Engineer: The target is the putative iron-sulfur cluster protein NifU from Legionella spiritensis.

Target sequence: MNYNSLLETLFFKPEHVGVPDGSIPLVACSRIRVKKGARFDFCMACEPSGLVKKACFKAYGNPYLVAGLEWLCRQVEGTMILRPFILDHQKLVELLAIPKSRHPDALLIAESYREVLETMKNLLGDKQ

Starting minibinder sequence: MNRELLEAIIKMAEKVLRKYRGSEDYPSAKRFIEKMIYVLRRYINSKPEDIDYFMENAASALEDLRSAPGGSDEDDENDDFDEFFRYFDSD

All structures and binding effects here are predictions from computer-modelled interfaces, not measurements.

Engineer: The first step changes Arg31 to Phe and Tyr43 to Leu, both in the binder's second helix. What happens?

Analyst: The predicted effect is strongly negative. Arg31 forms a salt bridge with target Glu8, and Tyr43 hydrogen-bonds to the backbone of target Phe12. Neither hydrophobic replacement can do that, but the variant has no reliable docked position, so the cause is unresolved.

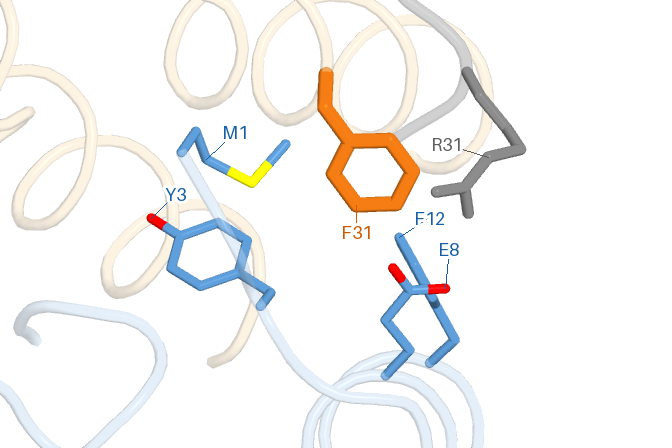
Arg31 to Phe, overlaid on the parent's pose near target Glu8 and Phe12, with the old side chain gray, the new one orange and target residues blue. Here and below, any dashes link polar atoms that lie close in one sampled model; the discussion ignores those that don't recur across predictions.

Engineer: What about Asn57 to Ile and Ser60 to Tyr, in the third helix?

Analyst: Predicted affinity hardly changes. Ile57 still touches target Phe11 but cannot make asparagine's hydrogen bond to the Ala59 backbone. The binder's new tyrosine keeps serine's contact with target Gly61, reaches target Tyr60 and hydrogen-bonds to Arg39. Gains and losses may cancel.

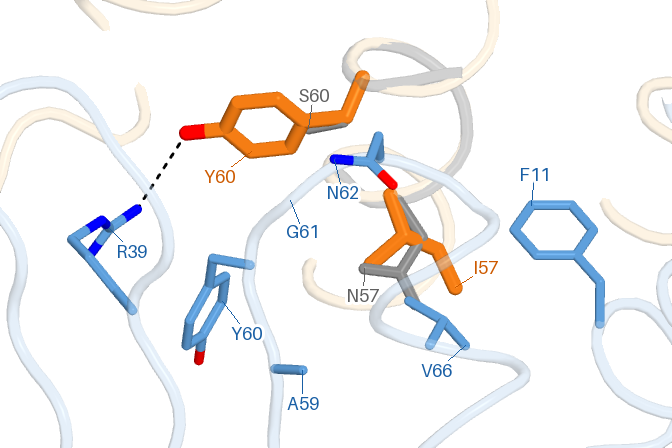
Ser60 to Tyr and Asn57 to Ile, with target Phe11, Arg39, Ala59, Tyr60 and Gly61.

Engineer: And Val39 to Thr in the second helix, with Ala61 to Pro in the third?

Analyst: That comes out far behind in the prediction, with no dependable pose. In the parent, Val39 rests on target Phe12, and Ala61 on Phe11 and Pro63. Threonine adds polarity to a greasy contact and proline tends to break helices, so either could be responsible.

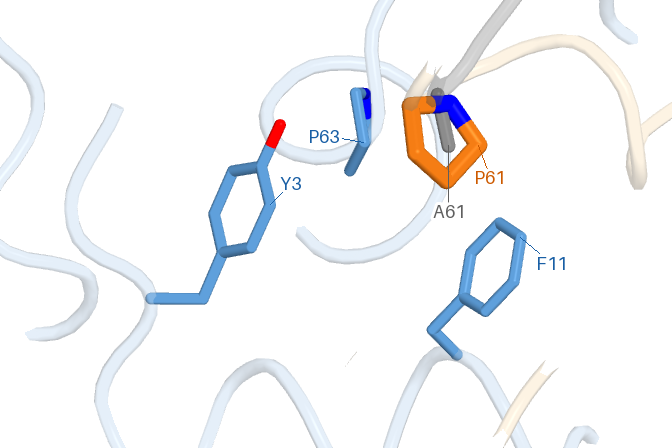
Ala61 to Pro, with target Tyr3, Phe11 and Pro63.

Engineer: Suppose we change Tyr53 to Met in the third helix and Ala68 to His in the loop after it.

Analyst: This is expected to enhance affinity, and it becomes the parent. Met53 gives up tyrosine's hydrogen bond to the target Ala59 backbone but still lies against Val17, Lys58, Ala59 and Tyr60. His68 reaches target Met1, where alanine had no lasting contact. Binder Asp50 also gains a salt bridge to Lys58, and Asn57 a hydrogen bond to the Gly61 backbone. Flexible methionine may let its neighbors settle, though either swap could supply the benefit.

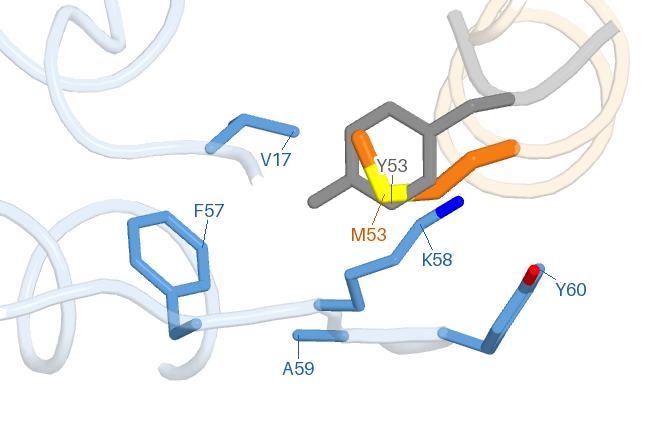
Tyr53 to Met, with target Val17, Lys58, Ala59 and Tyr60.

Engineer: On that parent, how do Tyr43 to Leu and Met53 to Val fare?

Analyst: They are expected to reduce affinity sharply. Leu43 loses the hydrogen bond to target Phe12, and Val53 reaches only target Val17 as the binder shifts. Short, branched valine probably cannot span the surface methionine covers, although the leucine may contribute too.

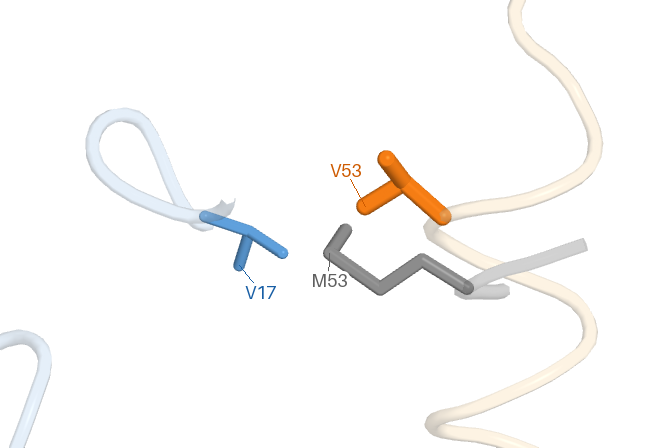
Met53 to Val near target Val17, with the old binder overlaid on the new pose.

Engineer: Next is Asp64 to Gln with Leu65 to Ile, late in the third helix.

Analyst: The pair comes out behind in the prediction. Asp64 hydrogen-bonds to target Tyr3 and pairs with Arg102, whereas neutral Gln64 just touches Met1, and the pose moves. Ile65 retains leucine's contact with Tyr3, making the lost polar contacts the likelier explanation.

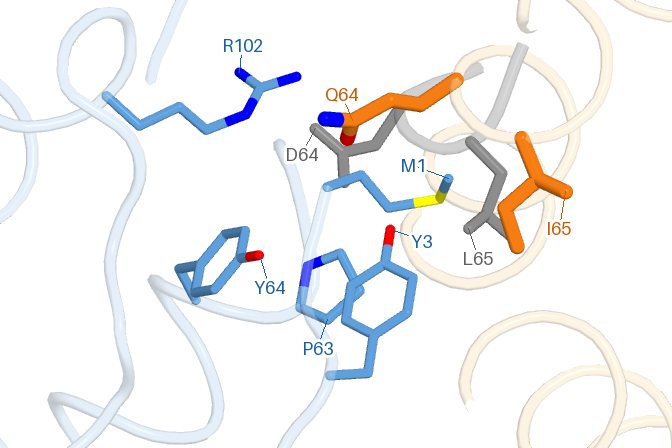
Asp64 to Gln and Leu65 to Ile, with target Met1, Tyr3 and Arg102.

Engineer: What of Ser28 to Tyr in the second helix and Glu56 to Tyr in the third?

Analyst: The predicted effect is about neutral. Tyr28 trades serine's hydrogen bond to target Asn2 for packing against it. Tyr56 stays on target Tyr60 but lacks glutamate's salt bridge to Arg39, so that bridge appears dispensable here.

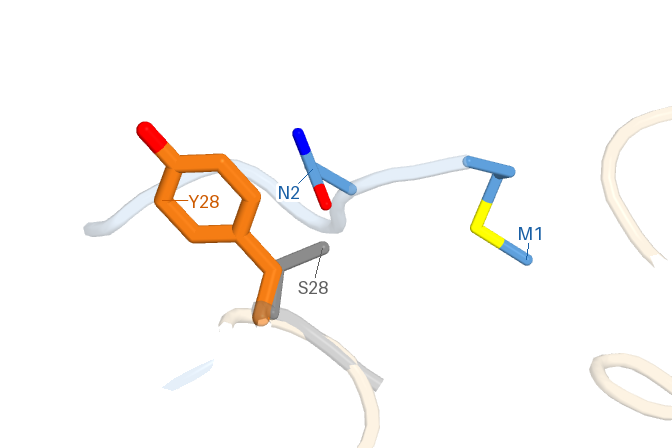
Ser28 to Tyr, with target Met1 and Asn2.

Engineer: And Ser28 to Asp with Val39 to Ile?

Analyst: They come out level with the parent in the prediction. Asp28 loses touch with target Asn2, suggesting that serine's hydrogen bond matters little. Ile39, slightly larger than valine and still hydrophobic, stays against target Phe12.

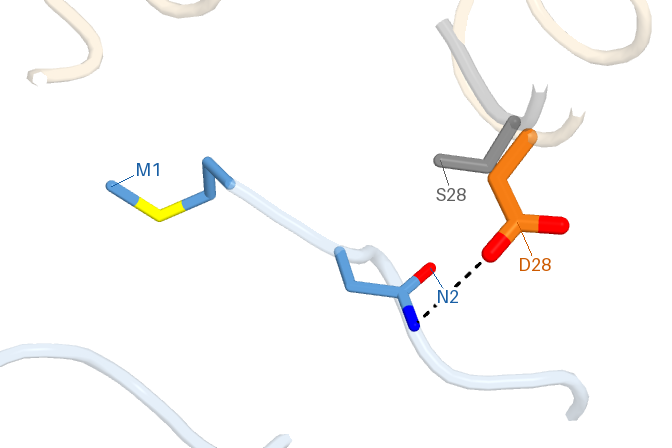
Ser28 to Asp, with target Met1 and Asn2.

Engineer: How about Asp25 to Glu, early in the second helix, with Met53 to Phe?

Analyst: Expected affinity drops steeply. Glu25 loses aspartate's hydrogen bond to the target Met1 backbone. Phe53 keeps target Val17 and Lys58 but leaves Ala59 and Tyr60, and the binder moves. A rigid ring may fit less well than methionine, though the starting tyrosine covered this patch and the swaps aren't separated.

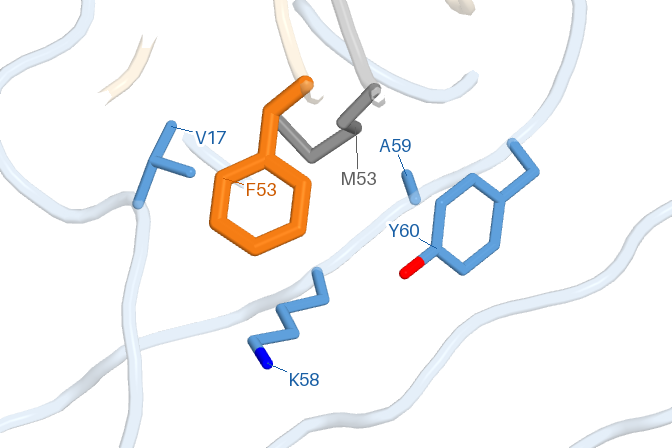
Met53 to Phe, with target Val17, Lys58, Ala59 and Tyr60.

Engineer: Now take Glu56 to Arg and Asp64 to Asn.

Analyst: These fall far behind in the prediction. Arg56 still touches target Tyr60 and Asn64 still hydrogen-bonds to Tyr3, but the salt bridges to Arg39 and Arg102 disappear. Since tyrosine was tolerated at 56, I suspect the added positive charge near Arg39, the missing acid at 64, or both.

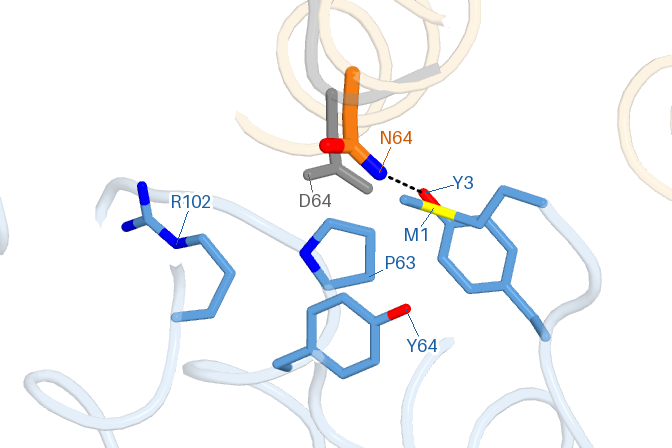
Asp64 to Asn, with target Tyr3 and Arg102.

Engineer: What do Phe54 to Tyr and Ser60 to Lys do in the third helix?

Analyst: Expected affinity stays about the same. Phe54 rests on target Pro14, while Tyr54 only grazes Pro14 and Val17. Lys60 keeps the Gly61 contact but brings positive charge near target Arg39. The contacts don't explain why this costs so little.

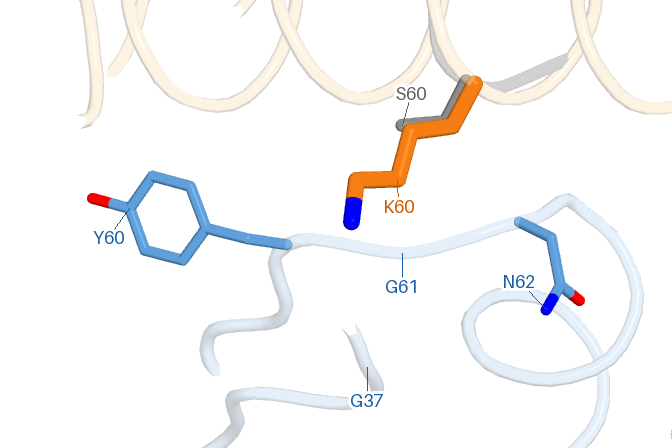
Ser60 to Lys, with target Tyr60, Gly61 and Asn62.

Engineer: And Phe32 to Met with Met36 to Phe, in the second helix?

Analyst: The predicted effect is heavily negative. Phe32 nestles among target Tyr3, Glu8, Phe11 and Phe12, and Met32 no longer reaches Phe11. Phe36 touches Phe11 and Phe12 just as methionine did. A ring at 36 apparently cannot replace the one at 32, or its bulk causes trouble of its own.

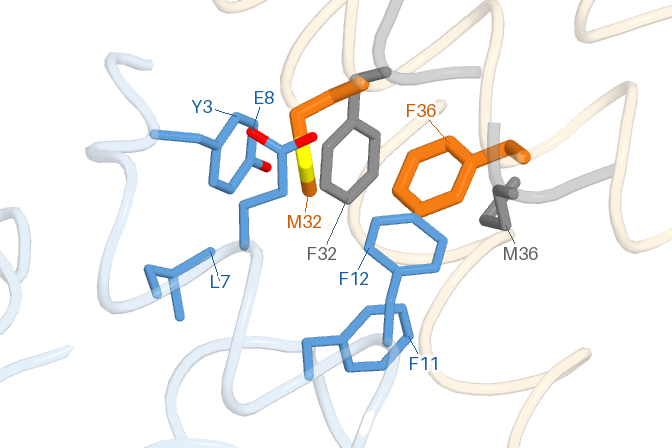
Phe32 to Met and Met36 to Phe, with target Tyr3, Glu8, Phe11 and Phe12.

Engineer: What if Tyr20 to Phe, in the first helix, accompanies Phe32 to Tyr?

Analyst: That is expected to reduce affinity greatly, and no trustworthy pose emerges. Tyr20 only brushes target Met1, while Phe32 sits in the aromatic cluster. An added hydroxyl may be hard to accommodate there, but that remains a guess.

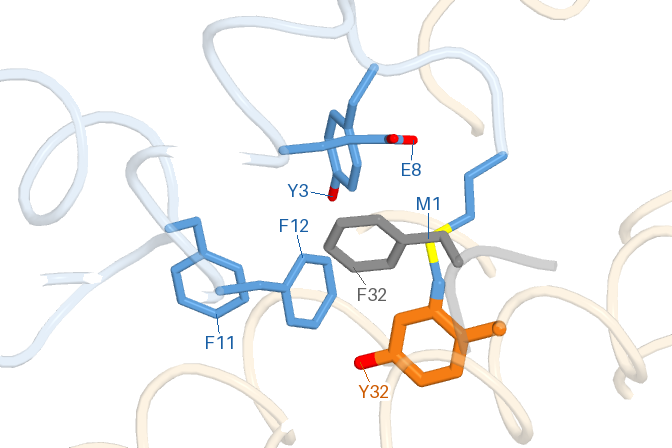
Phe32 to Tyr, with target Tyr3, Glu8, Phe11 and Phe12.

Engineer: How does Phe32 to Leu go with Ala61 to Leu?

Analyst: It lands far behind in the prediction. Leu32, like methionine, misses target Phe11. Leu61 extends beyond alanine's Pro63 contact to target Tyr3, Phe11 and Phe12, yet binder Asp64 loses its bridge to Arg102. The extra bulk may disturb the fit more than it helps.

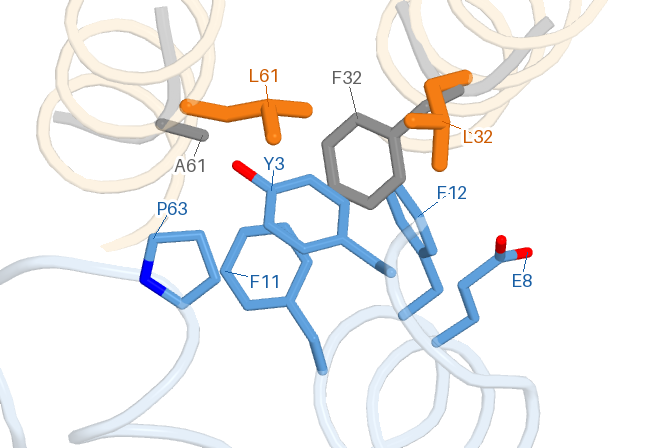
Phe32 to Leu and Ala61 to Leu, with target Tyr3, Phe11, Phe12 and Pro63.

Engineer: Consider Glu56 to Lys, with Phe88 to Tyr in the fourth helix.

Analyst: The predicted effect is negative. Neither residue at 88 holds contact with the target. Lys56 remains against target Tyr60 but cannot pair with Arg39, and binder Asp50 loses its bridge to Lys58. As with arginine, positive charge at 56 is the likely problem.

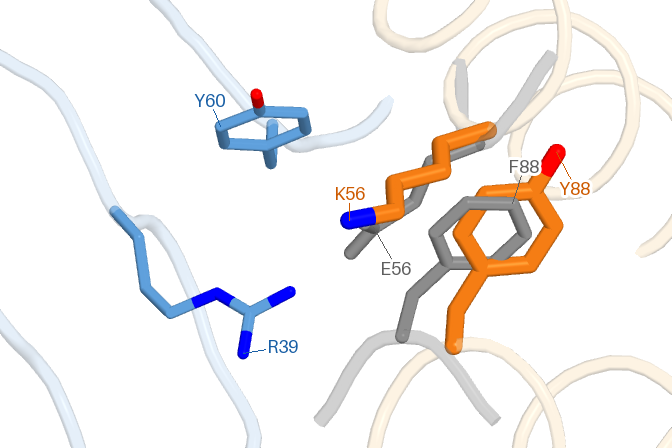
Glu56 to Lys and Phe88 to Tyr, with target Arg39 and Tyr60.

Engineer: And Met53 to Asp with Glu56 to Tyr?

Analyst: Predicted affinity falls a long way. Asp53 gains a salt bridge to target Lys58 and a hydrogen bond to Tyr60, but abandons Val17 and Ala59, and binder Asp50 loses its own bridge to Lys58. Tyr56 again just lies on Tyr60. It was tolerated earlier, which points to position 53 needing hydrophobic coverage more than polar bonds.

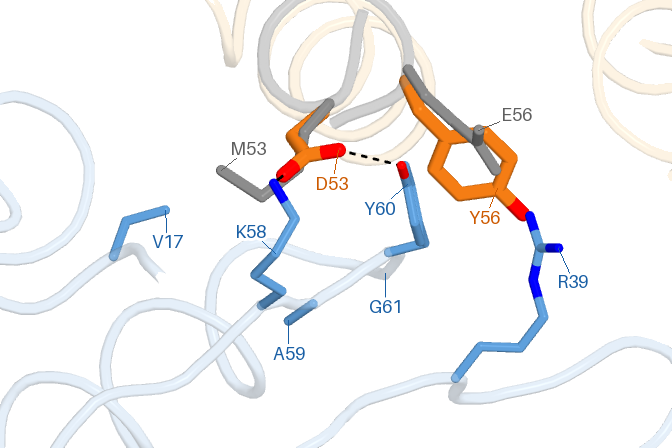
Met53 to Asp and Glu56 to Tyr, with target Val17, Arg39, Lys58 and Tyr60.

Engineer: What comes of Arg31 to Lys and Ser60 to Phe?

Analyst: The prediction is essentially a tie. Lys31 fails to hold arginine's salt bridge with target Glu8. Phe60 spreads beyond Gly61 onto target Ala38, Tyr60 and Asn62. That broader packing may offset the lost bridge.

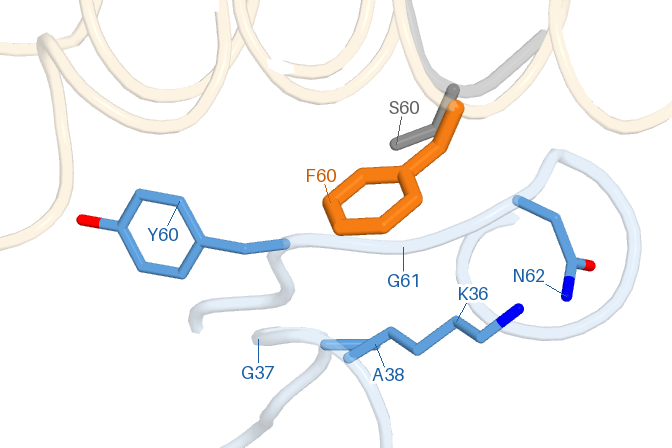
Ser60 to Phe, with target Ala38, Tyr60, Gly61 and Asn62.

Engineer: What about Tyr20 to Leu and Phe88 to Ala?

Analyst: Little change in affinity is predicted. Leu20 loses the faint contact with target Met1, and position 88 still has no steady partner. The pose shifts, and binder Asp25, Tyr43 and Asp50 lose their polar links to the target, so those links appear nonessential.

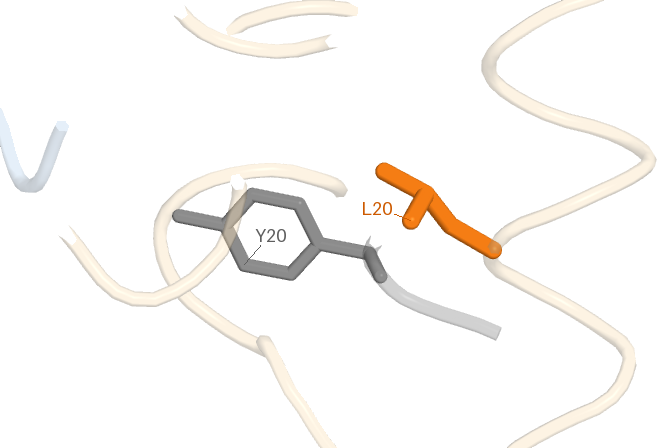
Tyr20 to Leu, with the old binder overlaid on the new pose and no target residue near enough to draw.

Engineer: And Asp50 to Tyr, in the loop before the third helix, with Ser60 to Phe?

Analyst: This comes out ahead in the prediction and is carried forward. Tyr50 exchanges the salt bridge with target Lys58 for packing on Val17, Gly18 and Lys58, while Phe60 covers target Ala38, Tyr60 and Gly61. The rings plausibly bury more surface than the small polar residues did. Phe60 gave no net gain alongside Lys31, but neither swap appears alone, so the credit stays shared.

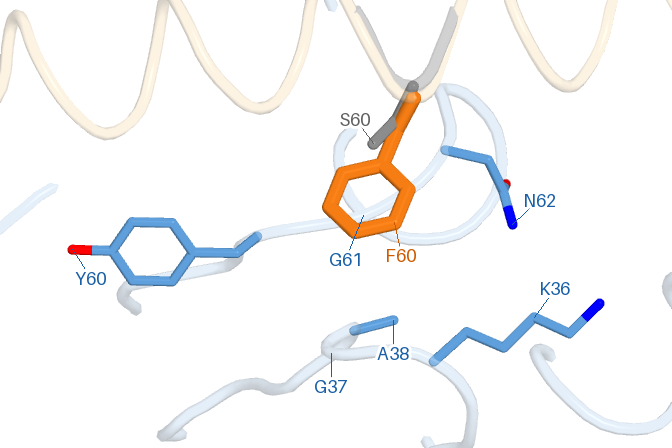
Ser60 to Phe, with target Ala38, Tyr60 and Gly61.

Engineer: Which design is best overall?

Analyst: That last one, which carries Asp50 to Tyr, Tyr53 to Met, Ser60 to Phe and Ala68 to His. It comes out ahead of the start in the prediction, with a confidently modelled interface, although His68 no longer touches target Met1.

Its sequence is: MNRELLEAIIKMAEKVLRKYRGSEDYPSAKRFIEKMIYVLRRYINSKPEYIDMFMENAAFALEDLRSHPGGSDEDDENDDFDEFFRYFDSD

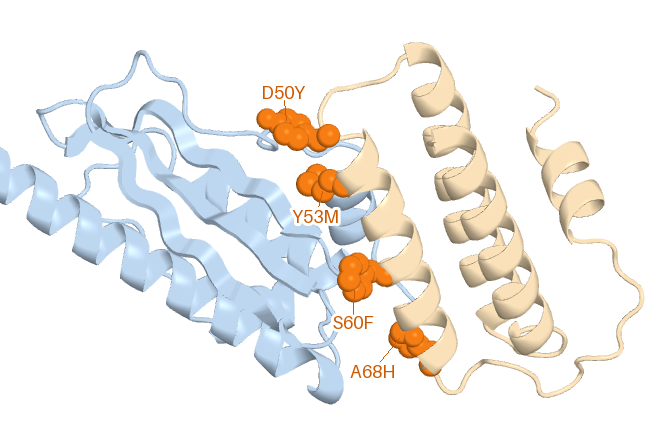
The whole final complex, with the target pale blue, the binder pale orange and side chains that differ from the start as orange spheres.

Engineer: So what does this target want from a binder?

Analyst: The predictions favor hydrophobic coverage of two areas, bearing in mind that every swap came paired with another. Around target Tyr3, Phe11 and Phe12, they favor binder Phe32, supported by Met36 and a small Ala61 against target Pro63. Along target Val17 and Lys58 to Gly61, they favor flexible Met53 flanked by aromatic Tyr50 and Phe60.

Among the binder's polar residues, they favor keeping acidic Asp64 facing target Arg102 and Tyr3. Arg31 pairs with target Glu8, Glu56 pairs with Arg39, and Asn57 hydrogen-bonds to the target backbone, though each was replaced in some variant without net loss. Position 28 looks tolerant, and 39 accepts valine or isoleucine.

The predictions argue against replacing Phe32, putting valine, phenylalanine or aspartate at 53, placing positive charge at 56, removing the acid at 64, or using proline or leucine at 61. Both variants with leucine at 43 also fall far behind, so tyrosine is the safer choice there.